Biochemist: The target is a tetratricopeptide repeat protein from Demerecviridae: MKASNLVALANIIETNASDYAVISITDNAIDGLTVVLERVDSGHVLTVQGDTLSELEQAIINGVQPF

The starting antibody Fv is: VH: QVQLVQSGAEVKKPGSSVKVSCKASGGSFYLYEVGWVRQAPGQGLEWVGSVISVVGRTNYARKFQGRVTITADKSSNIAYMELTSLRFEDTAVYYCARDAIVKEGGYTAIDNGYFGVWGQGTTVTVSS VL: QSALTQPPSASGSPGQSVTISCTGTYNDIGRYNYVSWYQQHAGKVPKLMIFEVSKRPSGVPDRFSGSKSGNTASLTVSGLQAEDEADYYCSSIRSTNYRVVFGGGTKLTVL

Structure prediction before any mutation:
Amino acid sequence: MKASNLVALANIIETNASDYAVISITDNAIDGLTVVLERVDSGHVLTVQGDTLSELEQAIINGVQPF
Amino acid sequence: QVQLVQSGAEVKKPGSSVKVSCKASGGSFYLYEVGWVRQAPGQGLEWVGSVISVVGRTNYARKFQGRVTITADKSSNIAYMELTSLRFEDTAVYYCARDAIVKEGGYTAIDNGYFGVWGQGTTVTVSS
Amino acid sequence: QSALTQPPSASGSPGQSVTISCTGTYNDIGRYNYVSWYQQHAGKVPKLMIFEVSKRPSGVPDRFSGSKSGNTASLTVSGLQAEDEADYYCSSIRSTNYRVVFGGGTKLTVL
Repeated sequence: MKASNLVALANIIETNASDYAVISITDNAIDGLTVVLERVDSGHVLTVQGDTLSELEQAIINGVQPF
Repeated sequence: QVQLVQSGAEVKKPGSSVKVSCKASGGSFYLYEVGWVRQAPGQGLEWVGSVISVVGRTNYARKFQGRVTITADKSSNIAYMELTSLRFEDTAVYYCARDAIVKEGGYTAIDNGYFGVWGQGTTVTVSS
Repeated sequence: QSALTQPPSASGSPGQSVTISCTGTYNDIGRYNYVSWYQQHAGKVPKLMIFEVSKRPSGVPDRFSGSKSGNTASLTVSGLQAEDEADYYCSSIRSTNYRVVFGGGTKLTVL
């Protein structure tokens, strides 16, 4: 995973999921990009997988719980 | 397609312990919540507890705390529920269950706590 | 007592709509959108019908719909069919401790 893609992903998470801690970010040929998030107040775990940053952004937006 | 296959039926005496296994085929437990849900004869669904291996969390229903241990083995893809100090009231079918997967717009999401895949159930009978 | 309150039974005729309620606390239902619904036919394993209050897994017909208002969630089954006769359980995640809670179940009878 290129450093610029990691910076972009961190910005996506900060913008859309600021109430969640990042547990892991992994990138492999089988699963693609996998992001595991944990909501700091409730302990809700959201795991999203995609092949592109745009797919991950959409998955995070759709998966996070509103206040 | 992932399948959850549980160990066979158990007949146990009061005061003993039971350990039920749940093996995933076609997928891993690591990223998912694996929950245990029981159903006594003629009764509703009751959550016993869960493990989420990727965050290292185990959580139990209050009434089972101190009597239940739930684990998952990453290398074998087998989850276990052990219930000790068995009572007649523990007679039930015990299900393991795993989170559903949501597939949309080219991505996959796992949203913990939504049990989309269920094992066949393991009948545990506590009898003297 | 179950953490979430459901009516013990519901009924409707084929083609009608039936709504099953599920009431809890702010921390069980009101705060977040964690409500799910499970269908269980007699002698069968439960099947997830609704998650995140209103979302349907692949393969669940759109005549099954979910909603929430305040601390009460609802499952609506429209165009009722004989095969919908089953037990229905709501479930949620308690916001303060991430424990899963179930309702007591509703037996749906198709008349």

How does it sit?

Structural biologist: Every structure and binding outcome here is predicted, with nothing measured. HC and LC mark heavy- and light-chain residues, numbered sequentially along each chain; unmarked residues are the target's.

CDR-H3 runs along a target strand, with HC Thr108, HC Ile110 and HC Asn112 making backbone hydrogen bonds to Gln49, Thr47 and Val45. HC Tyr107 lies against a helix, and HC Arg57 forms a salt bridge with Glu38. The light chain covers the Asp41 loop and Gln65.

Biochemist: Is HC Ala109Val/LC Asn33Leu neutral for binding?

Structural biologist: No, it's predicted to be beneficial, and becomes the reference. Alanine only grazes Thr47 and Val48, whereas the larger valine reaches helical Ala59, a suitable nonpolar partner. LC Leu33 keeps the backbone bond to Gln65, and new hydrogen bonds join HC Asn112 to His44 and LC Tyr98 to Ser42. Better packing is plausible, but neither edit is isolated.

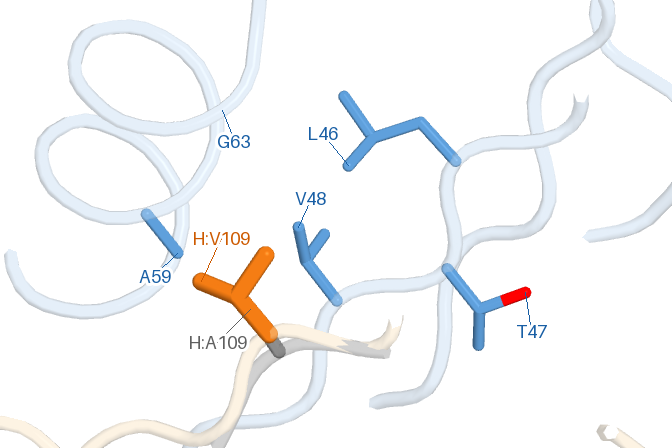
HC Ala109Val near Thr47, Val48 and Ala59, with the old side chain gray, the new orange and target residues blue. Dashes in these pictures mark polar contacts in a single prediction; the text goes by what most predictions agree on, which may be fewer bonds.

Biochemist: Does HC Glu104Tyr/LC Asn97Asp improve on that reference?

Structural biologist: No, predicted binding declines. In CDR-H3, tyrosine loses glutamate's hydrogen bond to Asn62, perhaps because its ring places the polar tip differently. In CDR-L3, aspartate gives up a faint contact with Ser42. Both newly gained hydrogen bonds also disappear.

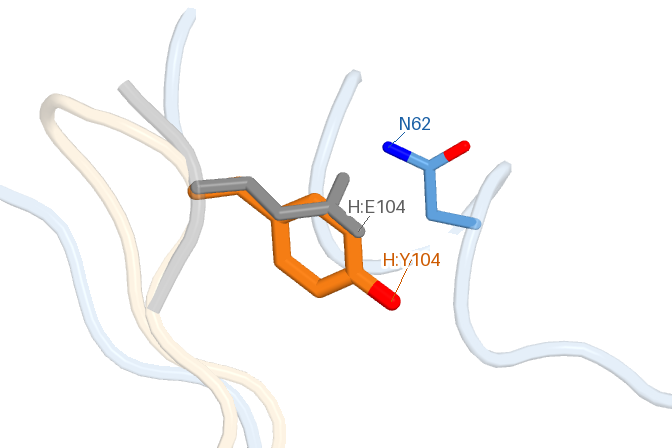
HC Glu104Tyr beside Asn62.

Biochemist: Is HC Arg57Pro/HC Ile110Leu a help, a hindrance or neither?

Structural biologist: A large predicted hindrance. No reliable pose emerges, so the new contacts are unknown. Proline cannot reproduce arginine's salt bridge and may distort CDR-H2, while leucine reshapes the side chain that rests on Thr47.

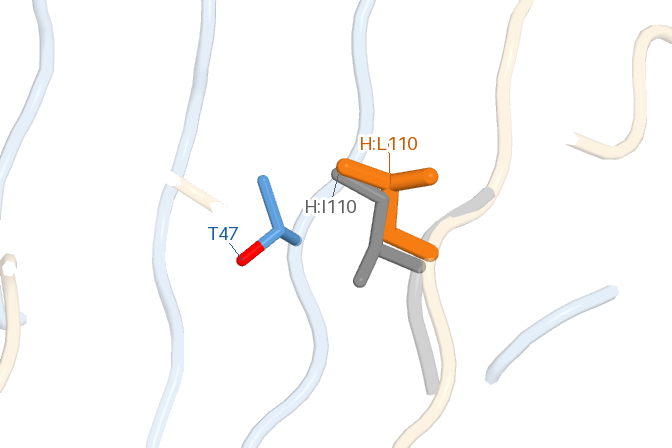
HC Ile110Leu with Thr47.

Biochemist: True or false: HC Val54Trp/LC Ser95Tyr favors binding.

Structural biologist: False; it's predicted to disfavor binding greatly. Tryptophan keeps valine's contact with Val36 and adds Val45, while tyrosine settles against Asp41, which serine only skims. However, neighboring HC Val55 loses Ile23 and Val45, suggesting that the added bulk displaces existing CDR-H2 packing.

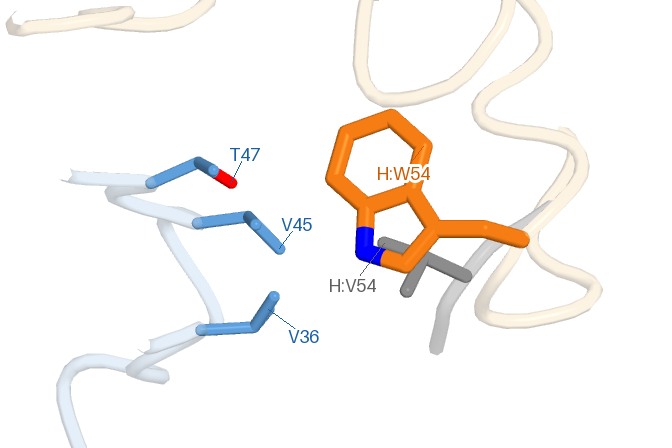
HC Val54Trp near Val36, Val45 and Thr47.

Biochemist: True or false: HC Ile110Leu/LC Thr96Asp changes binding very little.

Structural biologist: False; modelled binding deteriorates sharply. Leucine retains the backbone bond and packing at Thr47, but HC Leu31 loses its packing there and HC Asn112 loses its bonds to His44 and Val45. Aspartate drops threonine's light contact with Asp41 and Ser42, possibly through charge repulsion.

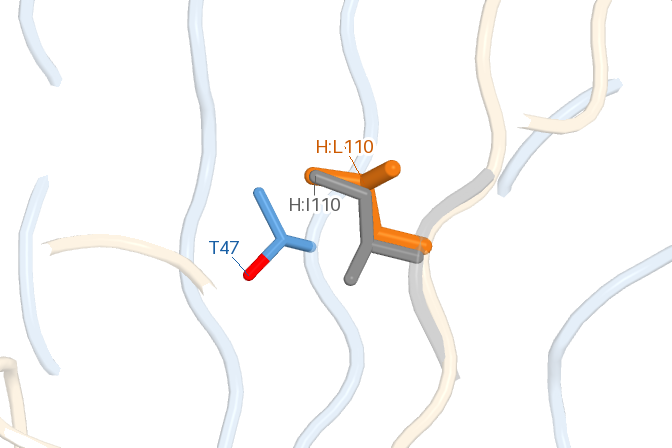
HC Ile110Leu beside Thr47.

Biochemist: Is HC Ile110Ser/LC Thr96Gly neutral?

Structural biologist: No, it's predicted to be highly detrimental. Serine keeps the backbone bond to Thr47 but loses isoleucine's packing, while glycine, like threonine, only brushes the Asp41 loop. Strand pairing may need nonpolar cover, although glycine's flexibility could also cost something.

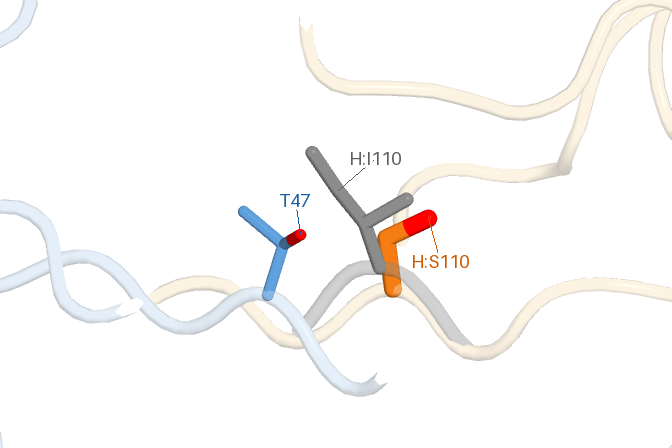
HC Ile110Ser beside Thr47.

Biochemist: Does HC Ala100Ile/HC Asp111Asn/LC Leu33Asn improve binding?

Structural biologist: No, predicted binding is on a par, so the reference stays. HC position 100 makes no lasting contact either way. HC Asn111 preserves aspartate's hydrogen bond to His44 but loses packing on Leu46, and LC Asn33 lacks the backbone bond to Gln65. His44 apparently doesn't require a charged partner.

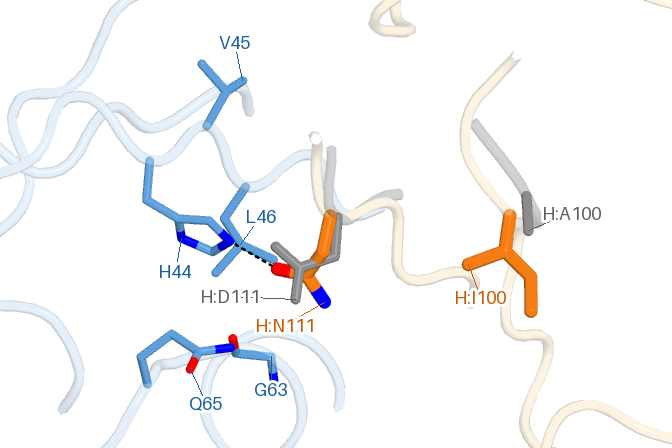
HC Asp111Asn/HC Ala100Ile, with His44, Leu46 and Gly63.

Biochemist: Your verdict on LC Glu52Asn/LC Ile93Thr/LC Tyr98Arg: help, hindrance or neither?

Structural biologist: A predicted hindrance. The shorter asparagine loses CDR-L2's hydrogen bond to Gln65, and threonine loses a marginal contact with His44. Arginine lies against Ser42 and Gly43, giving up tyrosine's backbone bond to Ser42 and packing on His44. An aromatic ring may suit that histidine better.

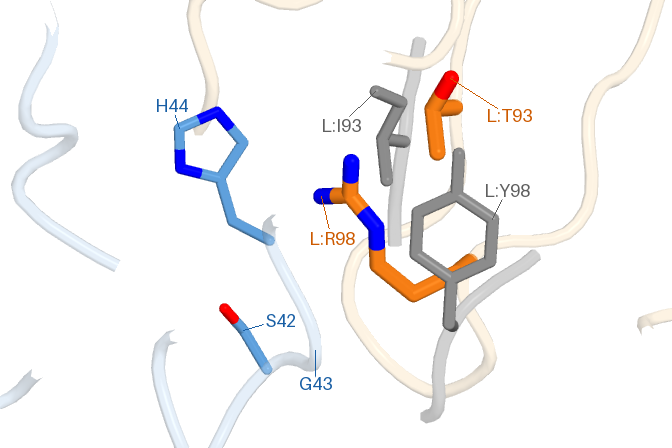
LC Tyr98Arg/LC Ile93Thr, with Ser42, Gly43 and His44.

Biochemist: True or false: HC Arg57Gly/LC Leu33Lys/LC Tyr98Glu favors binding.

Structural biologist: False; it's expected to disfavor binding. Glycine removes the Glu38 salt bridge and Gly43 hydrogen bond, glutamate loses tyrosine's hold on Ser42 and His44, and lysine trades the Gln65 bond for packing against Pro66. The losses probably outweigh that gain.

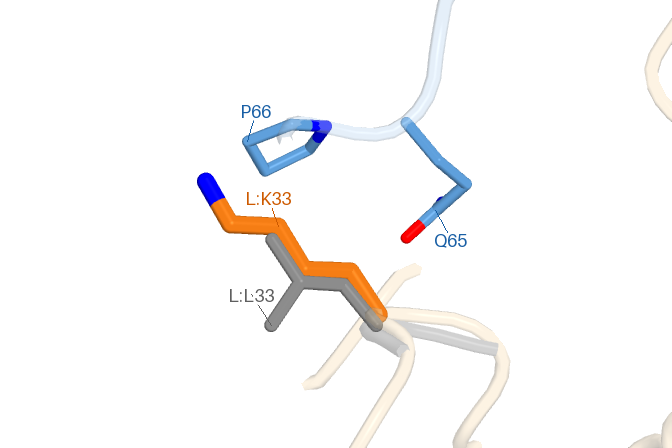
LC Leu33Lys near Gln65 and Pro66.

Biochemist: True or false: HC Ile101Pro/HC Asp111Asn/LC Asn97Asp makes little difference.

Structural biologist: False; predicted binding improves, making this the reference. The contacts don't explain why. HC Asn111 keeps the His44 hydrogen bond with less packing, LC Asp97 leaves Ser42, and neither residue at HC position 101 steadily touches the target. Proline might preorganize CDR-H3, but this round doesn't isolate it.

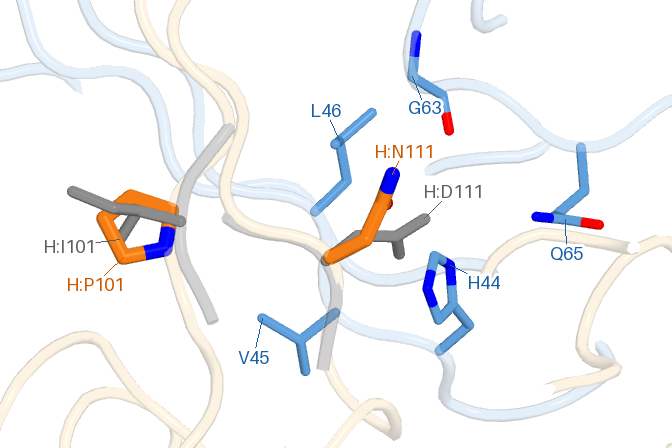
HC Asp111Asn/HC Ile101Pro, with His44, Leu46 and Gly63.

Biochemist: Is HC Arg57Lys/HC Val109Tyr/HC Ile110Ser neutral?

Structural biologist: No, it's very detrimental in the prediction. Lysine keeps the positive charge yet loses the Glu38 salt bridge, suggesting that arginine's reach and geometry matter. Tyrosine extends from Ala59 to Asn62 and Gly63, but serine again gives up packing on Thr47.

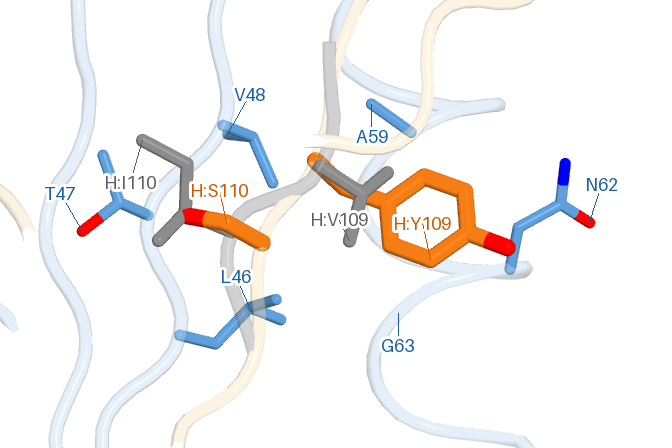
HC Val109Tyr/HC Ile110Ser near Thr47, Ala59, Asn62 and Gly63.

Biochemist: Does HC Arg57Tyr/HC Tyr107Arg improve on the reference?

Structural biologist: No, computed binding declines steeply, with no dependable pose to inspect. Tyrosine cannot form the Glu38 salt bridge. Arginine is probably a poor substitute for the ring that covers Glu55, Gln58 and Ala59 and hydrogen-bonds to Asn62.

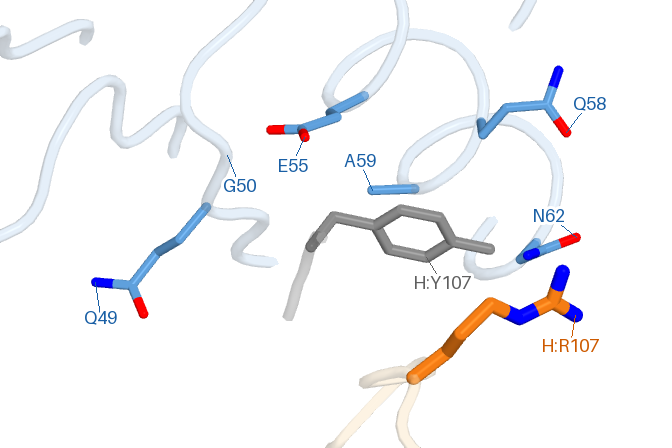
HC Tyr107Arg laid onto the earlier design's pose, with Glu55, Gln58, Ala59 and Asn62.

Biochemist: Does HC Val109Tyr/HC Ile110Ser/HC Asn111Val help, hinder or do neither?

Structural biologist: It hinders predicted binding. Tyrosine exchanges Ala59 for Leu46, Asn62 and Gly63, and serine loses the Thr47 packing. Valine has no polar side chain to maintain asparagine's bond to His44. The wider tyrosine contact seemingly cannot compensate.

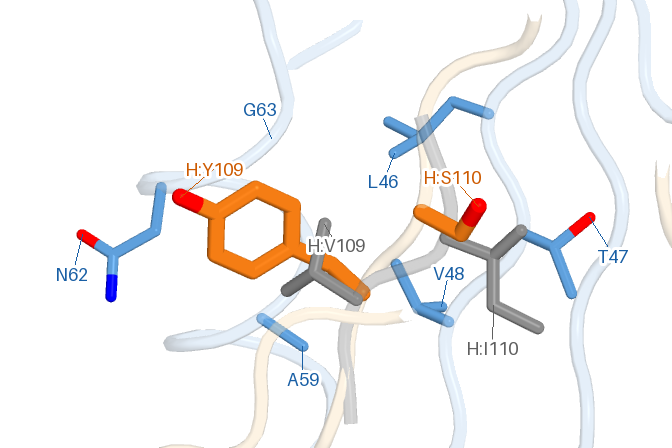
HC Val109Tyr/HC Ile110Ser near Leu46, Thr47, Asn62 and Gly63.

Biochemist: True or false: HC Leu31Ile/HC Tyr114His/LC Leu33Ile favors binding.

Structural biologist: False; the prediction goes against it. HC position 31, in CDR-H1, still only grazes the target's strands, and HC position 114 has no steady contact before or after. LC Ile33 loses leucine's backbone bond to Gln65 and packing on Pro66, perhaps because branching close to the backbone fits poorly there.

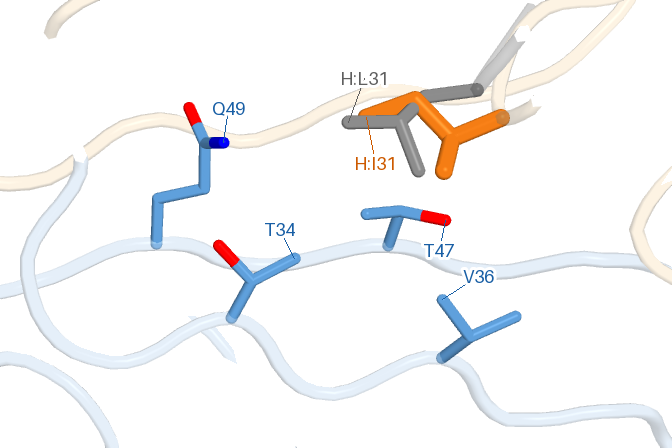
HC Leu31Ile near Thr34, Val36, Thr47 and Gln49.

Biochemist: True or false: HC Asn112Gly/LC Ser95Val hardly changes binding.

Structural biologist: False; modelled binding improves, and both edits are kept. HC Asn112 by now only skims His44 and Val45, and glycine makes no steady contact. LC Val95 brushes Ser42 as serine does. Meanwhile, HC Asn111 gains hydrogen bonds to His44 and Gly63 and packs against Phe67, though CDR-L1 loses contacts with Gln65 and His44. Glycine may let its neighbor settle in, but valine could contribute too.

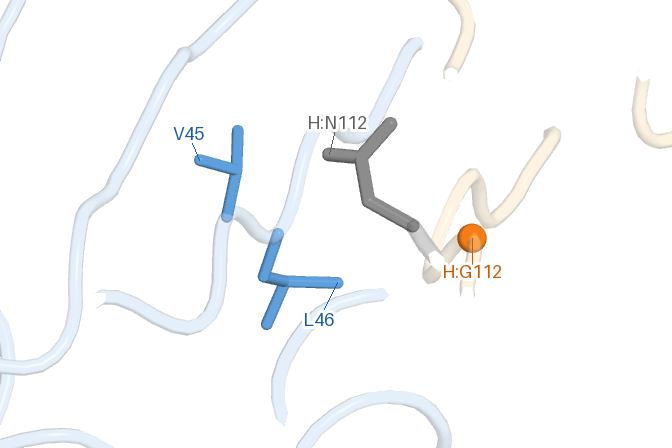
HC Asn112Gly near Val45 and Leu46.

Biochemist: Which design is best overall?

Structural biologist: This last reference, with a confidently modelled interface and far better predicted binding than the start. It carries HC Ile101Pro/Ala109Val/Asp111Asn/Asn112Gly and LC Asn33Leu/Ser95Val/Asn97Asp: VH: QVQLVQSGAEVKKPGSSVKVSCKASGGSFYLYEVGWVRQAPGQGLEWVGSVISVVGRTNYARKFQGRVTITADKSSNIAYMELTSLRFEDTAVYYCARDAPVKEGGYTVINGGYFGVWGQGTTVTVSS VL: QSALTQPPSASGSPGQSVTISCTGTYNDIGRYLYVSWYQQHAGKVPKLMIFEVSKRPSGVPDRFSGSKSGNTASLTVSGLQAEDEADYYCSSIRVTDYRVVFGGGTKLTVL

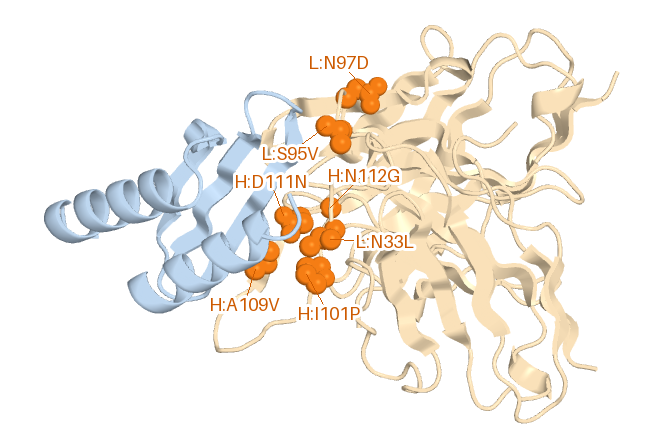
The final complex, with the target pale blue, the binder pale orange and side chains that differ from the start as orange spheres.

Biochemist: What does this target want from a binder?

Structural biologist: Every round combines edits, so individual preferences are inferences. The predictions favor CDR-H3 backbone pairing with Thr47 and Gln49, with isoleucine at HC 110 covering Thr47. Against the helix, they favor aromatic HC Tyr107 and compact, nonpolar HC Val109. HC 111 suits a hydrogen-bonding partner for His44, in a loop with HC Pro101 and HC Gly112.

In CDR-H2, they favor HC Arg57 for Glu38 and modest hydrophobic side chains at HC 54 and 55 for Val36, Ile23 and Val45. LC Tyr98 suits His44, and LC Leu33 suits Pro66. They argue against replacing HC Arg57 or HC Ile110, even conservatively, putting a charge at LC 98, or adding bulk that displaces a neighbor's packing.